Antibody variants against an Ig-like domain of unc-89

The target is an Ig-like C2-type domain of the Caenorhabditis elegans muscle M-line assembly protein unc-89: PKFITKIKDTKAKKGHSAVFECVVPDTKGVCCKWLKDGKEIELIARIRVQTRTGPEGHITQELVLDNVTPEDAGKYTCIVENTAGKDTCEATLT

The starting antibody Fv (each chain numbered sequentially, with H: marking heavy, L: light and no prefix the target): VH: EVTLKESGPALVKPTQTLTLTCTFSGFSLDDPVYGVGWIRQPPGKALEWLANIFTMDIKFYNPSLKNRLTISKDTSKNQVVLTMTNMDPVDTATYYCARLFRGILDVWGQGTMVTVSS VL: DIQMTQSPSSLSASVGDRVTITCLASEDVKGLVAWYQQKPGKAPKLLIYAADTLESGVPSRFSGSGSGTDYTLTISSLQPEDFATYYCQQDYRYPLTFGGGTKVEIK

Backbone model:
Amino acid sequence: PKFITKIKDTKAKKGHSAVFECVVPDTKGVCCKWLKDGKEIELIARIRVQTRTGPEGHITQELVLDNVTPEDAGKYTCIVENTAGKDTCEATLT
Amino acid sequence: EVTLKESGPALVKPTQTLTLTCTFSGFSLDDPVYGVGWIRQPPGKALEWLANIFTMDIKFYNPSLKNRLTISKDTSKNQVVLTMTNMDPVDTATYYCARLFRGILDVWGQGTMVTVSS
Amino acid sequence: DIQMTQSPSSLSASVGDRVTITCLASEDVKGLVAWYQQKPGKAPKLLIYAADTLESGVPSRFSGSGSGTDYTLTISSLQPEDFATYYCQQDYRYPLTFGGGTKVEIK
Repeated sequence: PKFITKIKDTKAKKGHSAVFECVVPDTKGVCCKWLKDGKEIELIARIRVQTRTGPEGHITQELVLDNVTPEDAGKYTCIVENTAGKDTCEATLT
Repeated sequence: EVTLKESGPALVKPTQTLTLTCTFSGFSLDDPVYGVGWIRQPPGKALEWLANIFTMDIKFYNPSLKNRLTISKDTSKNQVVLTMTNMDPVDTATYYCARLFRGILDVWGQGTMVTVSS
Repeated sequence: DIQMTQSPSSLSASVGDRVTITCLASEDVKGLVAWYQQKPGKAPKLLIYAADTLESGVPSRFSGSGSGTDYTLTISSLQPEDFATYYCQQDYRYPLTFGGGTKVEIK
């Protein structure tokens, strides 16, 4: 798969929420993985991954961080992959 | 002004299914920073978290009750519904719904008392 | 599951006293602790989140502190309306868990 929309650099104040969003074409067997600073993100209560299908069948992938702290600053990576290939994109939270 | 109100039966019999509705105003579950959670409190006892629901139908359940709980939403009606199967007298409690704002339970409903008795 | 152990389970105090309630988490909760006040027959009211951030509209006599596993709610000068039960809650990991409560009573 190839990204239709890549995640973008985001700014968030302490205690607020940050959302990273990307869109990929609807393809079979697509897996999505999120990394922070090169390491797979631990999904805790304030961090969740959301996926939805849009009206045109495109897949929207979201990483939501609630109640952010200064330690959440860094580089976030979204990797999408199926048997046909993979694509990646990165953005920074500050 | 943000408000939430629980509704449902005050009395259920053992083994029955409890259905509770949370009707809220002042926020929308279309916004990813909001959610609705359910919490219960047996008489004279501590609070126990049951379930959360967010936008995109993302749901989390207390694993001790996971096989018994179902949470759903109707965003157009500003409602969240909690269903709990196989009720038992130990499930007698006040049930609250509350808003999750940035992951924090910041505004609570008044609660509804549910008694499970033969 | 993260246990939140709250102490004391009850206390008696006079108006004007400084009151301290502690909450111990069974593992590091990264400062993600909230405190609630509950009066009989009423829903809990959020006082503090993120260990030390005071919710809007909450009197400044309430404060929170702590890190790692150890967290504290302090009422600097107890008022008549502060007699209630207080709960801590961690929101670091699911399942969300509450402390057992601390009942603050009139001496």

Every structure and every effect on binding here is a computer prediction rather than a measurement.

1. Suppose H:T55K in CDR-H2 and L:D91N in CDR-L3 are introduced into the starting design. What happens to binding? Result: It is predicted to improve. H:T55 only grazes Q50, whereas the longer, positive lysine lies against E62 and forms a salt bridge. L:91 stays at the fringe of A45 and R46, and H:R102 loses its hydrogen bond to H16. The salt bridge is a plausible cause, though the mutations are not tested apart. This variant becomes the parent, the running best on which further mutations are made.

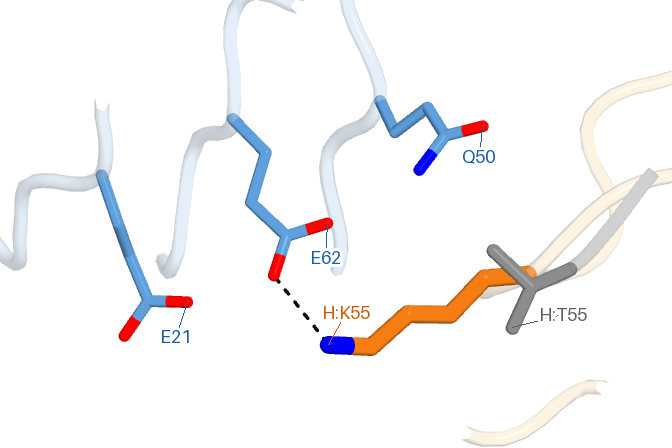
H:T55K with E21, Q50 and E62, showing the old side chain in gray, the new one in orange and target residues in blue. Throughout, dashed lines are the polar contacts of just the one model drawn; the text follows the consensus of the predictions, so the two can differ.

2. Do L:N91D and L:Y92R in CDR-L3 leave binding intact? Result: No, they are predicted to impair it severely. Arginine keeps the backbone hydrogen bond from L:92 to A45 but loses the tyrosine's contact with I44, a hydrophobic side chain that probably suits a ring better. L:D91 remains peripheral, and H:K55 no longer nestles against E62. Neither mutation is kept.

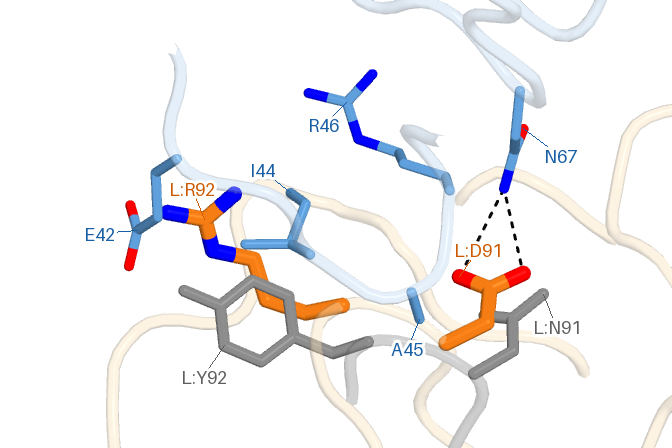
L:Y92R and L:N91D beside I44, A45 and R46.

3. What do H:F54W and H:F60Y in CDR-H2 do to binding? Result: They greatly weaken predicted binding. Both phenylalanines rest against R48. Tryptophan preserves that contact, tyrosine nearly loses it, and H:K55 ends up near the like-charged R52. The larger side chains may fit poorly around R48, and the parent stands.

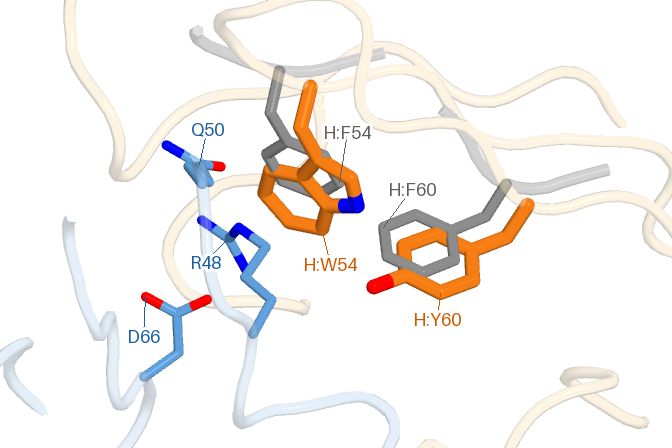
H:F54W and H:F60Y with R48, Q50 and D66.

4. Suppose H:F54W is paired with H:M56R, also in CDR-H2. What happens to binding? Result: It is expected to weaken sharply. In the parent, H:M56 spreads over Q50, T51, R52, T60 and E62. The variant cannot be placed reliably, so its contacts are unknown, but an arginine there could be repelled by R52. The pair is dropped.

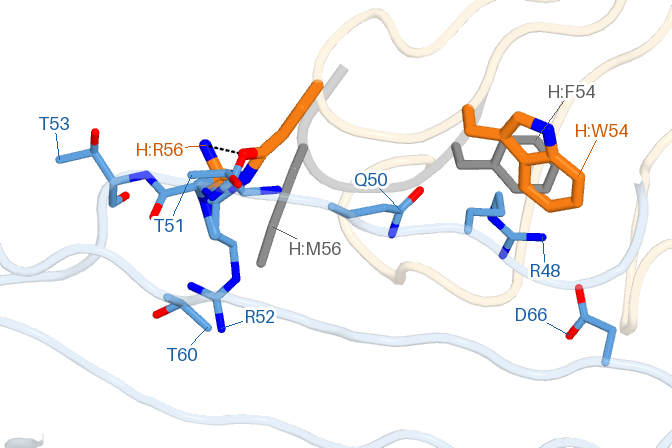
H:M56R and H:F54W with R48, Q50, R52 and T60.

5. Does binding survive H:F54R together with L:L32F in CDR-L1? Result: No, it is predicted to suffer badly. The parent sets H:F54 against R48 and L:L32 against R46 and N67. No dependable arrangement emerges for the variant, so charge repulsion at R48 and crowding near R46 are only possibilities. The parent is unchanged.

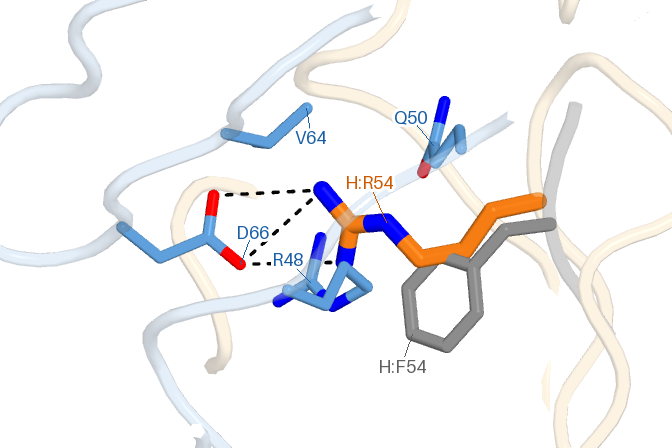
H:F54R near R48, Q50, V64 and D66.

6. What do H:R102Q in CDR-H3 and L:Y92W do to binding? Result: They weaken it greatly in the prediction. Glutamine removes the charge from a residue that leans on H16, while tryptophan enlarges the ring next to I44. The new interface is too uncertain to show which matters, and both are discarded.

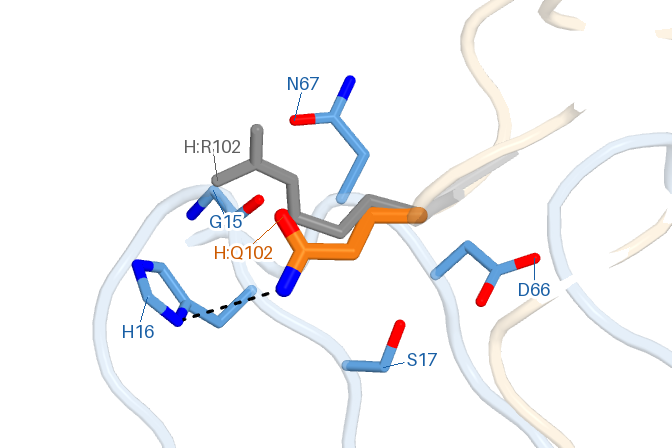
H:R102Q near H16, S17, D66 and N67.

7. Suppose H:F60L joins L:R93L, L:Y94N and L:L96F in CDR-L3. What happens to binding? Result: It is predicted to fall steeply. In the parent, H:F60 meets R48, L:R93 forms a salt bridge with E42 and touches I44, and L:Y94 covers A45, which L:L96 just reaches. The variant's placement is unresolved, but leucine cannot make that salt bridge, one of several possible costs. None of these mutations carries forward.

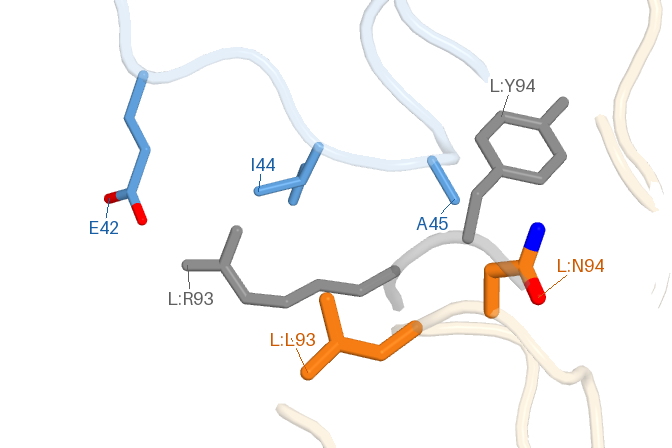
L:R93L and L:Y94N with E42, I44 and A45.

8. Do H:I58L in CDR-H2 and H:R102K leave binding intact? Result: Yes, and they are predicted to improve it greatly. Leucine retains the isoleucine's contact with Q50 and adds R48, perhaps because it branches farther from the backbone. Lysine gives up the arginine's contact with H16 and only skims G15, S17, D66 and N67. The contacts point toward the leucine, but nothing isolates it. This variant becomes the parent.

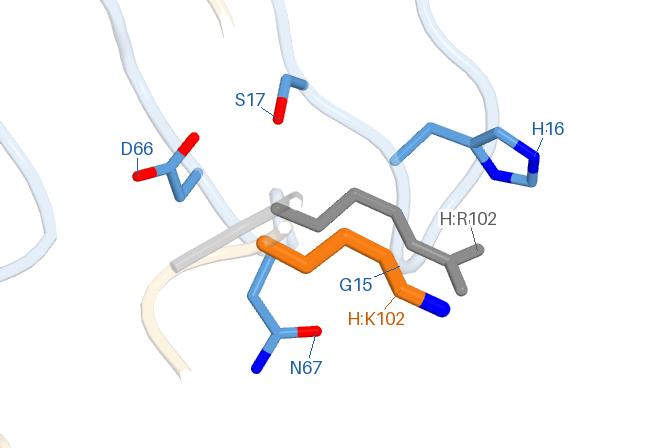
H:R102K with G15, H16, S17, D66 and N67.

9. What do H:Y34V in CDR-H1 and H:G103S in CDR-H3 do to binding? Result: Nothing notable; predicted binding holds steady. H:34 hardly reaches R48 with either side chain. Serine keeps the glycine's backbone hydrogen bond to D66 and adds hydrogen bonds to R48 and D66, while H:P32 loses contact with E62. The extra bonds bring no clear net gain, so the parent stays.

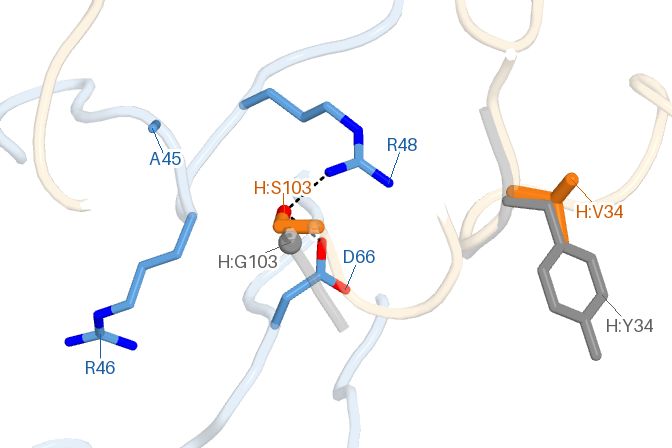
H:G103S and H:Y34V with R46, R48 and D66.

10. Suppose H:F54L and L:Y92W are introduced. What happens to binding? Result: It is expected to become much weaker. Leucine removes the flat ring beside R48, and tryptophan adds bulk beside I44. Either could spoil the fit, but the variant has no trustworthy bound structure to check. It is set aside.

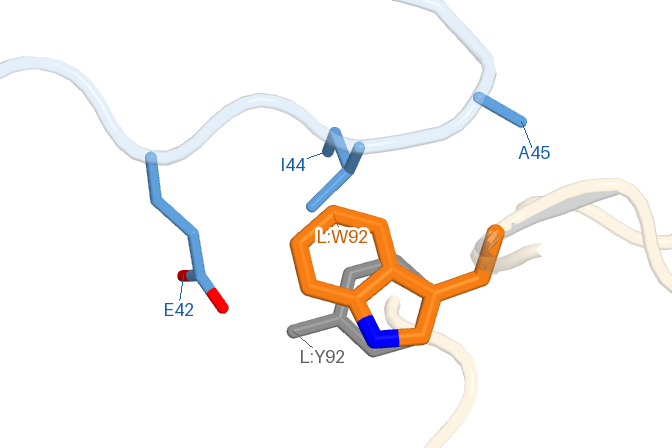
L:Y92W, laid onto the parent's pose, with E42, I44 and A45.

11. Do H:F54D and H:G103K preserve binding? Result: No, they heavily impair predicted binding. On paper, aspartate could pair with R48 and lysine with D66, yet the complex cannot be modelled with confidence. Opposite charges may not make up for losing a ring or putting a long side chain in glycine's place. The parent remains.

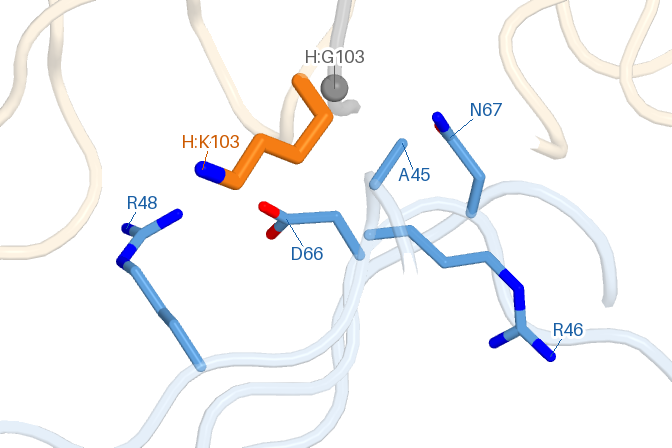
H:G103K near R46, R48, D66 and N67.

12. What do H:F54Q and L:A50S, in CDR-L2, do to binding? Result: They are computed to weaken it severely. L:A50 only brushes N67 in the parent, so losing the ring against R48 seems the likelier cause. That remains an inference, since the variant's position on the target is uncertain. Neither is retained.

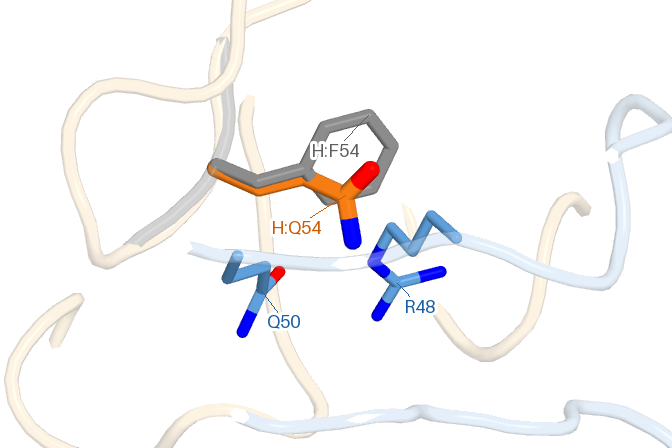
H:F54Q, laid onto the parent's pose, with R48 and Q50.

13. Suppose the binder receives H:L58F and H:K102D. What happens to binding? Result: A large loss is predicted. Phenylalanine may be too bulky for the leucine's place by R48 and Q50, and aspartate would bring negative charge near D66. No reliable structure confirms either idea, and the parent stands.

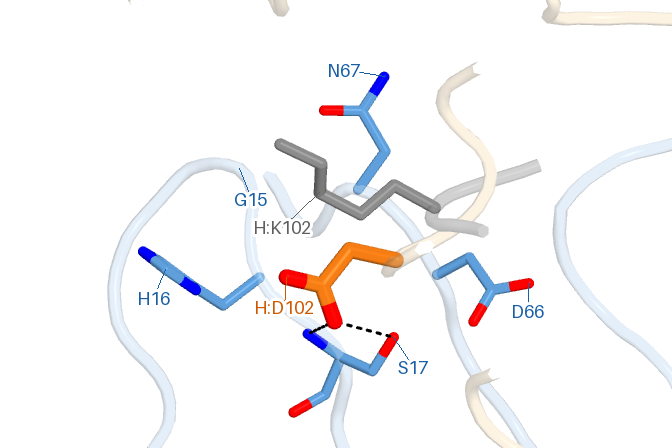
H:K102D near H16, S17, D66 and N67.

14. Do H:P32I in CDR-H1 and H:K55T leave binding intact? Result: No, predicted binding is far weaker. Isoleucine keeps the proline's backbone hydrogen bond to R48 and its contact with E62, trading V19 for Q50 and V64. Threonine forfeits the E62 salt bridge. H:V33 also parts from S17, and H:M56 from Q50 and T51, suggesting that both loops sit less snugly. The pair is dropped.

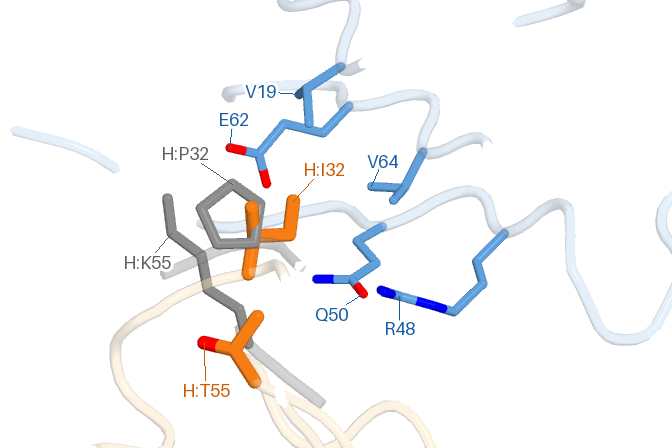
H:P32I and H:K55T with V19, R48, Q50, E62 and V64.

15. What do H:Y34V, H:M56F, H:K102R and H:G103S together do to binding? Result: They strengthen predicted binding. H:F56 covers the same patch as methionine (Q50, T51, R52, T60 and E62) with a flatter, more rigid side chain. H:R102 hydrogen-bonds to H16 and lies against H16 and D66, H:S103 bonds to R48 and D66, and H:V34 stays marginal. Since H:Y34V with H:G103S is neutral in variant 9, the gain may come from the other mutations or from the combination. All four pass into the new parent.

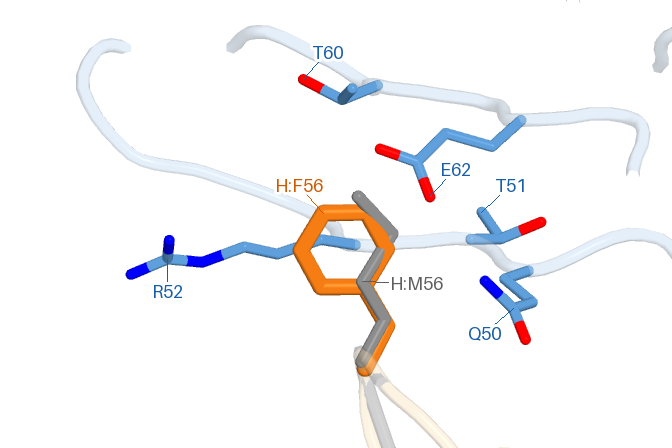
H:M56F with Q50, T51, R52, T60 and E62.

16. Suppose H:F56V and L:L32N are introduced. What happens to binding? Result: It is expected to drop sharply. Valine still meets Q50, T51 and R52 but falls short of T60 and E62, and asparagine loosens the leucine's contact with R46. H:K55 also sits near the positive R52, and H:L58 loses Q50. Reduced surface coverage probably explains the loss, and the parent is kept.

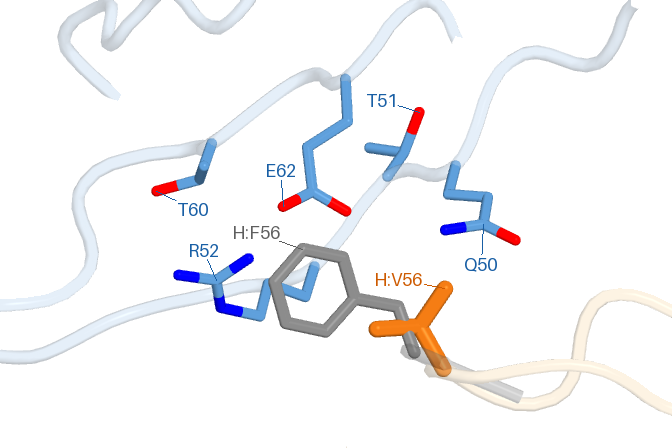
H:F56V with Q50, T51, R52, T60 and E62.

17. Do L:N91R and L:R93K leave binding intact? Result: Yes, predicted binding is essentially untouched. L:91 still makes only glancing contact with A45 and R46. L:K93 loses the arginine's contact with I44 but maintains the E42 salt bridge, suggesting that charge is what counts there. With no clear gain, the parent stays.

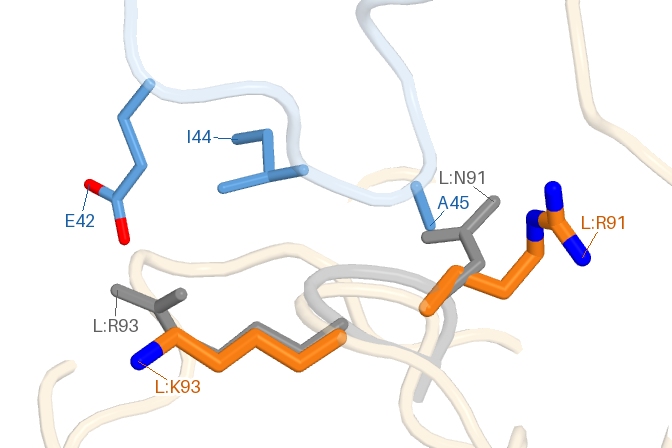
L:R93K and L:N91R with E42, I44 and A45.

18. What do H:K55S and L:R93W do to binding? Result: They are predicted to weaken it greatly. Serine exchanges the E62 salt bridge for a hydrogen bond to Q50, while tryptophan lies against E42 and I44 with no charge to offer. H:P32 also loses its contact with V19 and its backbone bond to Q50. Removing both salt bridges is the likely cost, though their shares cannot be separated. Neither mutation is kept.

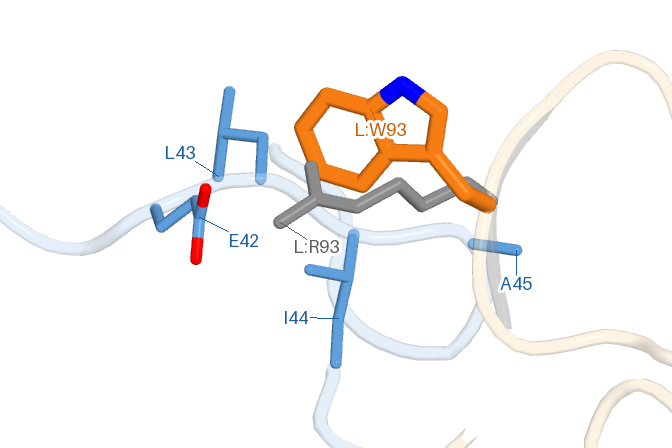
L:R93W with E42, L43, I44 and A45.

The best design overall is variant 15, which has a confidently modelled interface and is predicted to bind far better than the start. It carries H:Y34V, H:T55K, H:M56F, H:I58L, H:G103S and L:D91N: VH: EVTLKESGPALVKPTQTLTLTCTFSGFSLDDPVVGVGWIRQPPGKALEWLANIFKFDLKFYNPSLKNRLTISKDTSKNQVVLTMTNMDPVDTATYYCARLFRSILDVWGQGTMVTVSS VL: DIQMTQSPSSLSASVGDRVTITCLASEDVKGLVAWYQQKPGKAPKLLIYAADTLESGVPSRFSGSGSGTDYTLTISSLQPEDFATYYCQQNYRYPLTFGGGTKVEIK

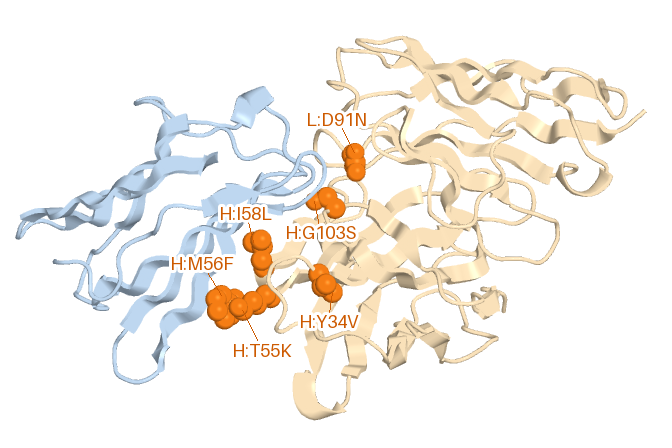
The whole final complex, with the target in pale blue, the binder in pale orange and side chains that differ from the start as orange spheres.

Along the target's strands, the predictions favor closely fitted hydrophobic side chains beside a positive charge: H:F54 against R48, H:L58 against R48 and Q50, a broad residue such as H:F56 reaching T60 and E62, and H:K55 paired with E62. H:P32 and H:V33 extend this surface to V19 and S17. In CDR-H3, they favor arginine or lysine at H:102, near H16 and D66, and a small serine or glycine at H:103. Against the target's loop from E42 to R46, they favor L:L32 on R46, tyrosines at L:92 and L:94 on I44 and A45, and a positive L:93 for E42. H:34 and L:91 appear more tolerant.

The predictions argue against replacing H:F54 or L:Y92, removing the positive charge at H:55, H:102 or L:93, putting a small or charged residue at H:56, and adding much bulk at H:58 or H:103. Each of these warnings rests on variants with more than one mutation, so the trends are firmer than the blame on any single residue.